Mutations in a minibinder against a DUF5133 domain-containing protein

The target is a DUF5133 domain-containing protein, represented by this sequence: MLMPDPGFVRSLLSRYAELQMRCSERPDLKLRWQLDDVTYTLCVATGTRDIREALAVADRVLERSAQGTAAGDRSGGPAADAATP

The binder starts from this sequence: SEEERRRREIEAQLEFLRNAKENLKRFLKKLKELLKMAKEQEAEQAPLGEGERAMSKAEYEEFKEELKAKREQVKAALKAAKKRIRELEAQL

Structure prediction before any mutation:
Amino acid sequence: MLMPDPGFVRSLLSRYAELQMRCSERPDLKLRWQLDDVTYTLCVATGTRDIREALAVADRVLERSAQGTAAGDRSGGPAADAATP
Amino acid sequence: SEEERRRREIEAQLEFLRNAKENLKRFLKKLKELLKMAKEQEAEQAPLGEGERAMSKAEYEEFKEELKAKREQVKAALKAAKKRIRELEAQL
């Protein structure tokens, strides 16, 4: 199946986290709309049915991208290797 | 075999489309909820000039129009997804 571009996924995750924080701080209808929109976009991009599954798939996409650049390290995700991304 | 691989690819596409269909249905439901809440908040805030973050009447109208336009796009996408699912199922 098609894998989404890691850069696109990273920007969606960043926007999702920002919107969640702003909504929890001071909810309003425009922020909720934007959060619903990015949530939908994440689910579509990852081919999943809900946000928790979408986030899990997105994490694997970014983890796999990081592993491709740090071939000797199996840490999985963190940029704690000798070479920063 | 080649036929088994082709069938697995069609089934994977169907799983993707069925997930997309469910996402579209859920998104449509959220849009309807947001429109309802916008109308309720507009009625609650009829007098303007209180609170800085309250939307004006013109801003509520623009917001509602944006949601209605998106709702129509989602309805069309949902219809297209249902049609594509039927086409792929016929190939199995």

All structures and effects described here are predictions from a structural model, plausible but not verified by experiment.

The first mutant changes Leu34 to Phe in the binder's first helix, and it ranks better. Leucine lies against target Arg32 and Trp33, while the larger ring also reaches Leu29 and Asp36, probably filling this patch more completely. Further along the helix, binder Asn23 and Leu24 trade target Tyr40 for Cys43 and Val44. This mutant becomes the parent sequence, the best design so far and the basis for further mutations.

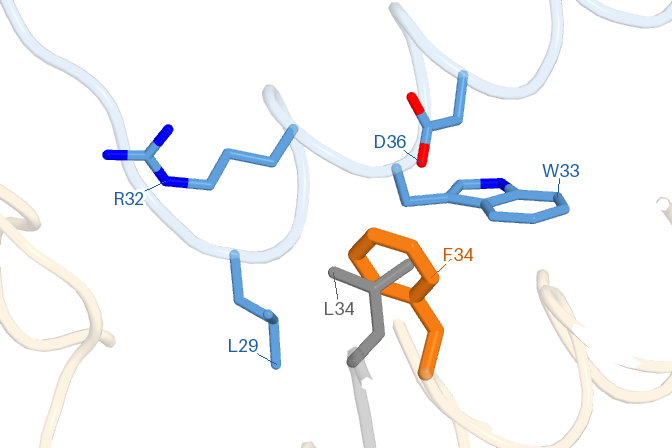
Leu34 to Phe, with the old side chain in gray, the new one in orange, and target Leu29, Arg32, Trp33 and Asp36 in blue. Dashes in these pictures mark polar contacts in a single prediction; only those that persist from model to model count as bonds in the text.

Changing Lys70 to His, in the binder's second helix, is predicted to be harmless. Histidine still rests on target Trp33 but gives up lysine's salt bridge to Asp37, which suggests that this charge pair is dispensable. With nothing gained, the parent sequence keeps lysine.

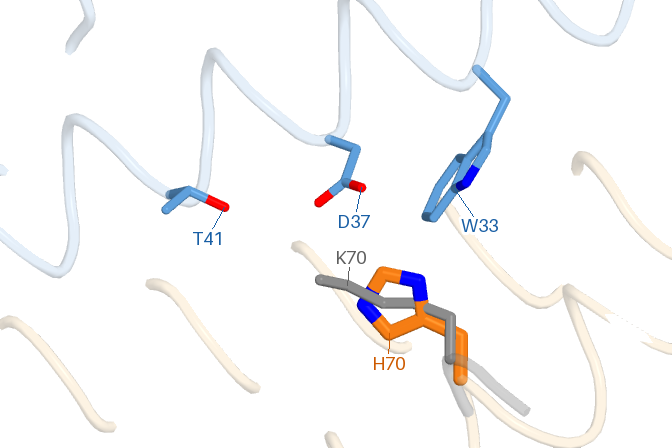
Lys70 to His, shown with target Trp33, Asp37 and Thr41.

With Phe16 to Asn in the first helix, the binder ranks far lower. The phenyl ring covers target Leu2, Ala45, Thr46 and Gly47, whereas the small, polar asparagine finds no lasting partner. Nearby contacts with target Cys43 and Val44 also disappear, so the ring seems to anchor this end of the interface. Phe16 stays.

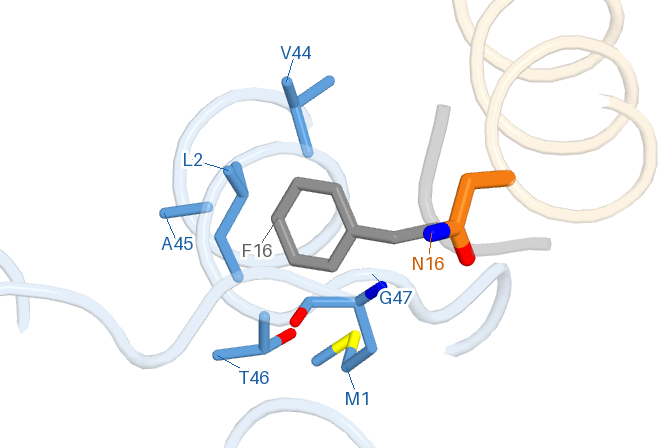
Phe16 to Asn, shown with target Met1, Leu2 and Val44 through Gly47.

Mutating Leu67 to Pro in the second helix is predicted to be harmful. Proline still touches target Trp33, but the binder shifts and loses contacts with target Cys43, Val44 and Thr46. Proline lacks the backbone NH needed for helical hydrogen bonding, so a distorted helix is a likely cause. The mutation is dropped.

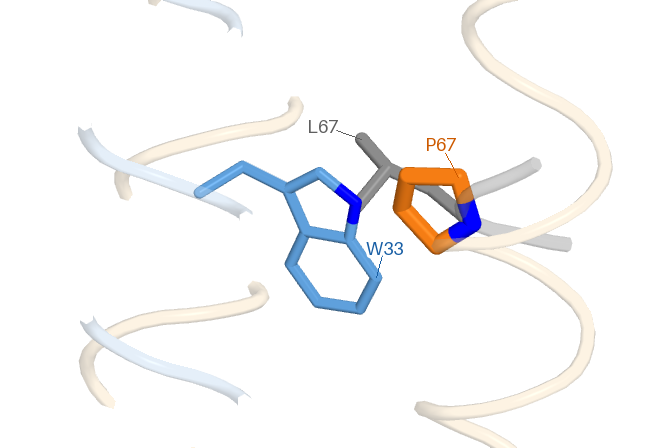
Leu67 to Pro beside target Trp33.

The mutant carrying Phe34 to Ile ranks level with the parent sequence, which keeps phenylalanine. Isoleucine meets target Leu29, Arg32 and Trp33 but not Asp36. Both it and phenylalanine reach Leu29, as the original leucine does not, so that hydrophobic contact may matter more than aromatic character.

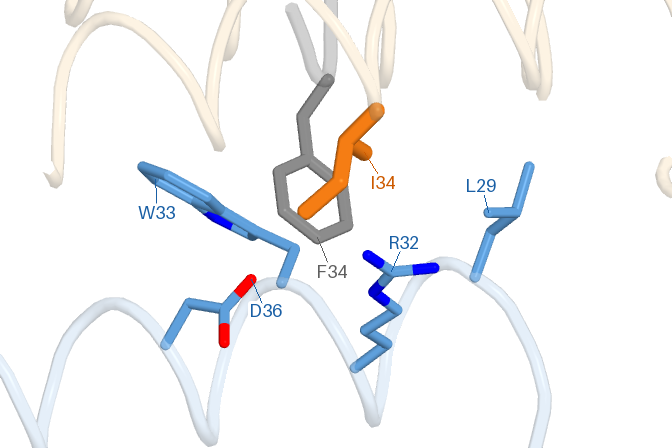
Phe34 to Ile among target Leu29, Arg32, Trp33 and Asp36.

Changing the binder's Lys30 to Tyr, in the first helix, gives a mutant that is inferior by the score. Lysine forms a salt bridge with target Asp36 and lies along Tyr40. Tyrosine touches and hydrogen bonds to Asp36, but it offers no positive charge and leaves Tyr40. These losses, along with a broken salt bridge between binder Glu52 and target Arg32, may explain the decline. Lysine is retained.

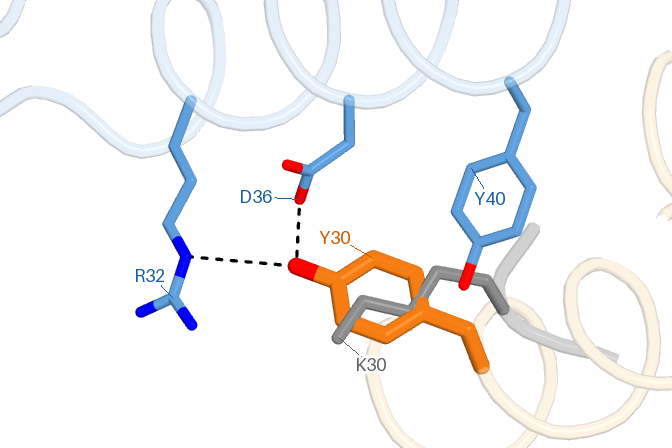
Binder Lys30 to Tyr, shown with target Arg32, Asp36 and Tyr40.

Phe16 to Thr is predicted to diminish binding greatly, and it is discarded. Like asparagine, threonine makes no stable contact with the target, and binder Asn19, Glu22 and Asn23 lose their packing against target Gly47, Arg49 and Cys43, respectively. A short side chain apparently cannot span the surface that the ring covers.

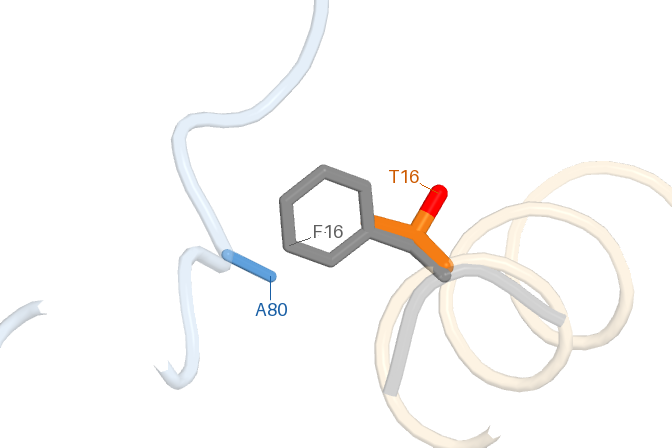
Phe16 to Thr, with the old binder laid onto the new pose and target Ala80 drawn.

Ala12 to Phe, earlier in the first helix, leaves the ranking essentially unchanged. Alanine only grazes target Leu2, and the ring settles on nothing, so the extra hydrophobic surface seems to go unused. The parent sequence stays as it is.

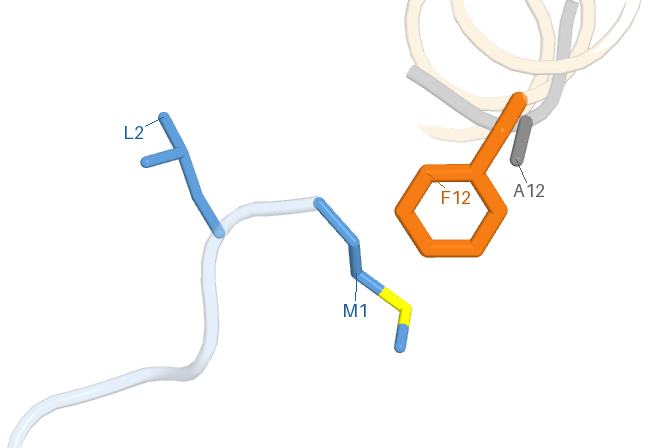
Ala12 to Phe, shown with target Met1 and Leu2.

Phe16 to Tyr is predicted to be harmless. Tyrosine keeps a ring against target Leu2, Thr46 and Gly47 and adds hydrogen bonds to the backbone of Val44 and Ala45. Set beside asparagine and threonine, this points to the large ring as the important feature. The new bonds bring no clear benefit, perhaps because they only replace bonds to water, and Phe16 remains.

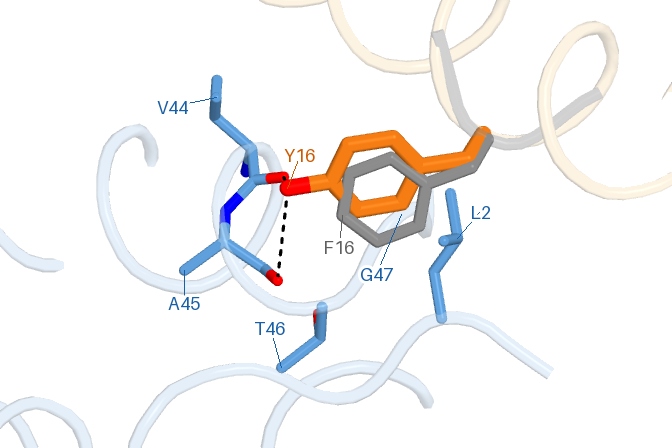
Phe16 to Tyr, shown with target Leu2 and Val44 through Gly47.

Phe27 to Tyr, in the first helix, is predicted to boost binding. Phenylalanine sits against target Trp33, Asp37 and Tyr40. Tyrosine stays against Asp37 and Tyr40 and forms hydrogen bonds with Trp33 and Asp37. A hydroxyl can accept a bond from an indole NH and donate one to a carboxylate, which probably outweighs the contacts lost at binder Lys30 and Glu52. Tyr27 joins Phe34 in the parent sequence.

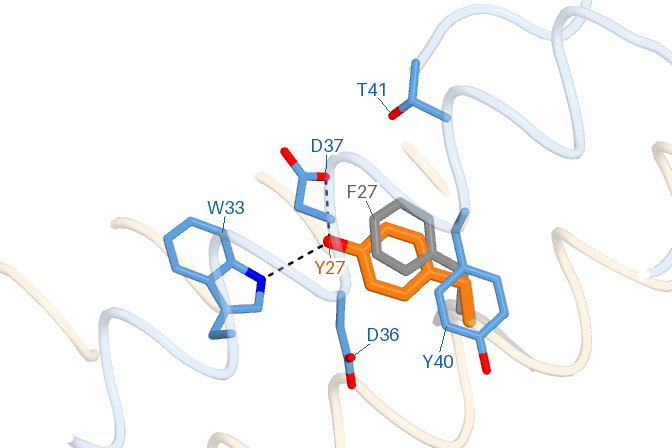
Phe27 to Tyr among target Trp33, Asp36, Asp37, Tyr40 and Thr41.

The mutant with Ala38 to Met, late in the first helix, ranks far worse and is set aside. Alanine is only just in reach of target Leu29, and methionine holds no target contact. Meanwhile binder Tyr27 loses its hydrogen bond to target Trp33, and binder Phe34 leaves target Arg32. The longer side chain may crowd its surroundings, though its own contacts do not explain so large a fall.

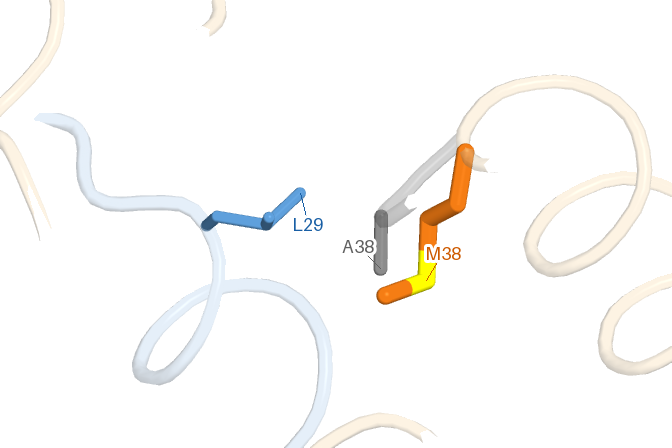
Ala38 to Met, shown with target Leu29.

Arg18 to Thr, also in the first helix, is neutral by the score and is not carried forward. Either residue merely brushes target Arg49, so this position appears to contribute little to the interface.

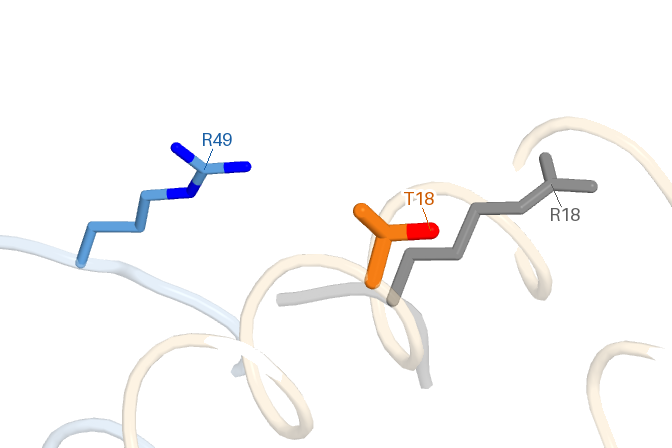
Arg18 to Thr, shown with target Arg49.

When the first helix carries Met37 to Phe, the binder ranks lower. Both side chains lean on target Leu29, and binder Glu52 even gains a contact with target Asp28, so the contacts leave this result unexplained. Flexible methionine may simply fit more easily than a rigid ring, and it is kept.

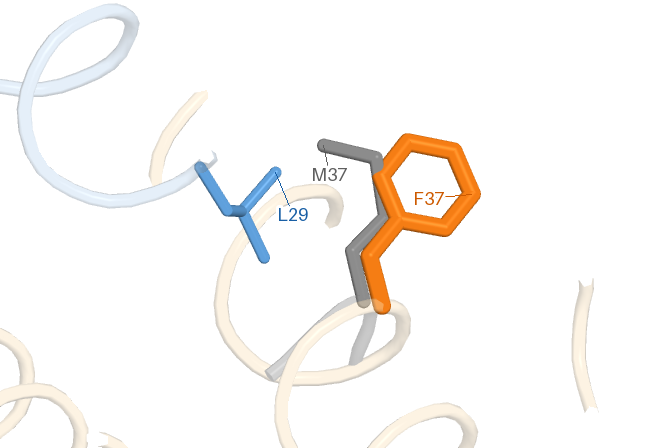
Met37 to Phe beside target Leu29.

Phe34 to Asp is predicted to be very harmful. The packing against target Leu29, Arg32, Trp33 and Asp36 vanishes, and the new carboxylate sits close to the negative charge of Asp36. Binder Met37 also lets go of target Leu29. Lost hydrophobic contact and charge repulsion probably act together, and the parent sequence retains Phe34.

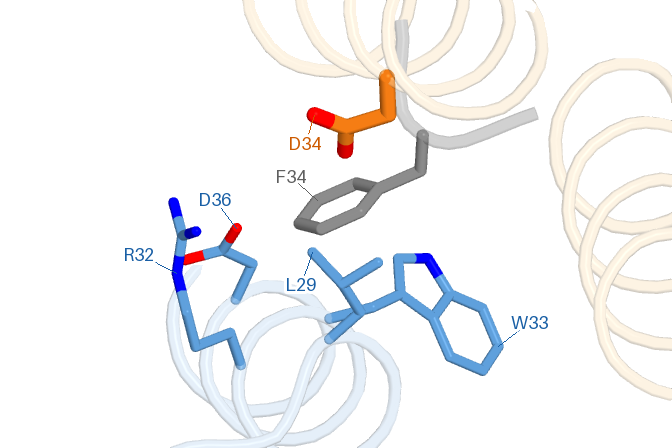
Phe34 to Asp, shown with target Leu29, Arg32, Trp33 and Asp36.

Changing Ala20 to Ser in the first helix gives a mutant that is superior by the score. Alanine hardly reaches target Val44, whereas serine nestles against it and hydrogen bonds to its backbone. The hydroxyl seems to supply a polar partner with very little added bulk. Elsewhere, binder Glu52 picks up contacts with target Asp28 and Leu29. Ser20 enters the parent sequence.

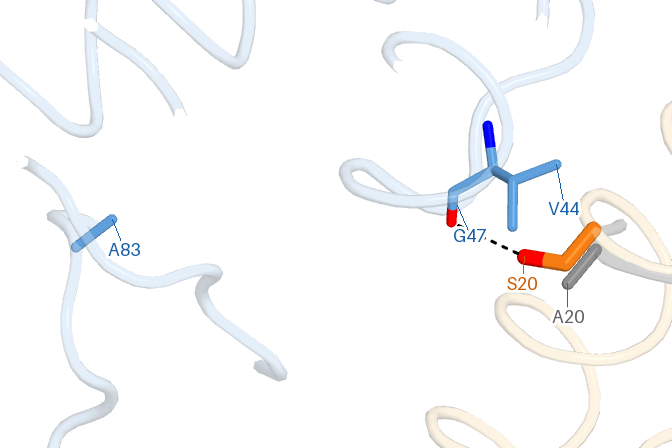
Ala20 to Ser, shown with target Val44, Gly47 and Ala83.

Glu52 to Asp, in the loop between the binder's helices, ranks about the same. Glutamate touches target Asp28 and hydrogen bonds to the backbone of Leu29, while the shorter aspartate holds neither. These loop contacts therefore look expendable, which suggests that the benefit of Ser20 arises at its own site. Glu52 is left in place.

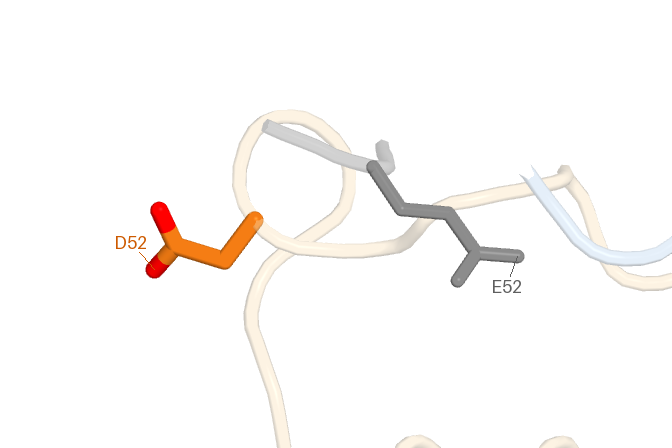
Glu52 to Asp, with the old binder laid onto the new pose and no target residue near enough to draw.

Mutating the binder's Arg26 to Val, in the first helix, is predicted to diminish binding. Valine preserves the contact with target Tyr40 but cannot make arginine's hydrogen bond to the backbone of Arg49. Binder Glu22 and Asn23 gain contacts with target Arg49, apparently without making up the loss. Valine's weaker preference for helices may also count against it, and arginine stays.

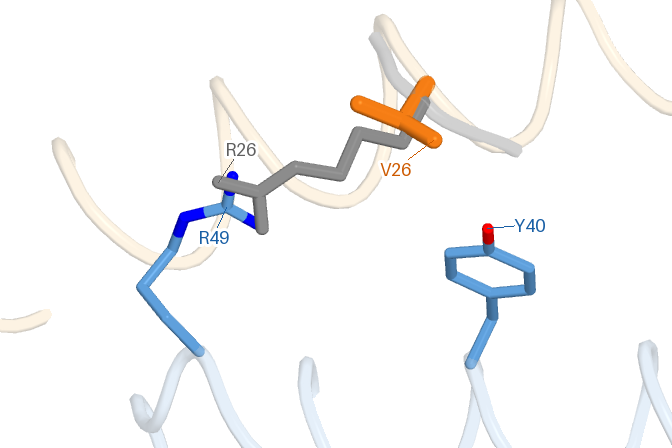
Binder Arg26 to Val, shown with target Tyr40 and Arg49.

The mutant with Ser20 to Val ranks worse and is not kept. Valine still meets target Val44 but has no hydroxyl for its backbone, and binder Phe16 slips off target Ala45. Since alanine and valine both rank below serine, the hydrogen bond is the likeliest advantage at this position.

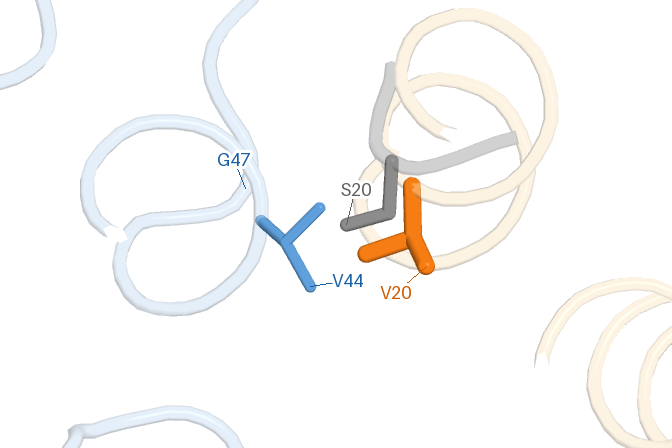
Ser20 to Val, shown with target Val44 and Gly47.

The best design overall combines Leu34 to Phe, Phe27 to Tyr and Ala20 to Ser. It ranks far better than the starting binder, and its interface is predicted with confidence.

Its sequence is: SEEERRRREIEAQLEFLRNSKENLKRYLKKLKEFLKMAKEQEAEQAPLGEGERAMSKAEYEEFKEELKAKREQVKAALKAAKKRIRELEAQL

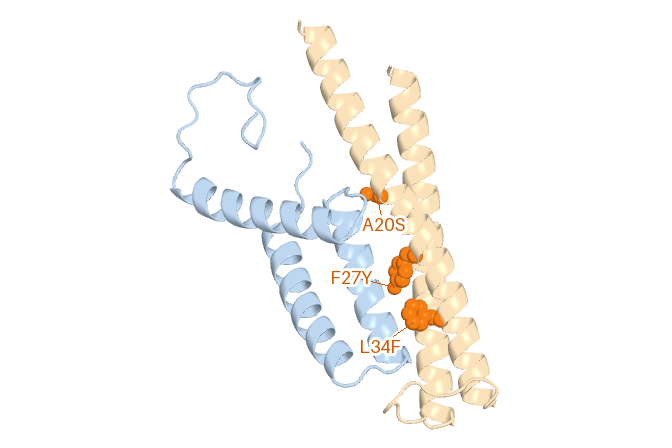
The final complex, with the target in pale blue, the binder in pale orange, and the changed side chains Ser20, Tyr27 and Phe34 as orange spheres.

Against this target, the predictions favor a binder whose first helix carries most of the interface, with an anchor near each end of the site. Position 16 needs a large ring, Phe or Tyr, over target Leu2, Thr46 and Gly47. Position 34 does best with a hydrophobic side chain, Phe or Ile, that reaches target Leu29 as well as Arg32 and Trp33. Binder Leu31, Phe63 and Leu67 add further packing around that tryptophan.

Between the anchors, the predictions favor well-matched polar groups: serine at 20 for the backbone of target Val44, arginine at 26 for the backbone of target Arg49, tyrosine at 27 for target Trp33 and Asp37, and lysine at 30 for target Asp36. They disfavor small polar residues at 16, a negative charge at 34, methionine in place of the small Ala38, a ring in place of Met37, and proline at 67 in the second helix. The mutations tried at binder positions 12, 18, 52 and 70 make little predicted difference.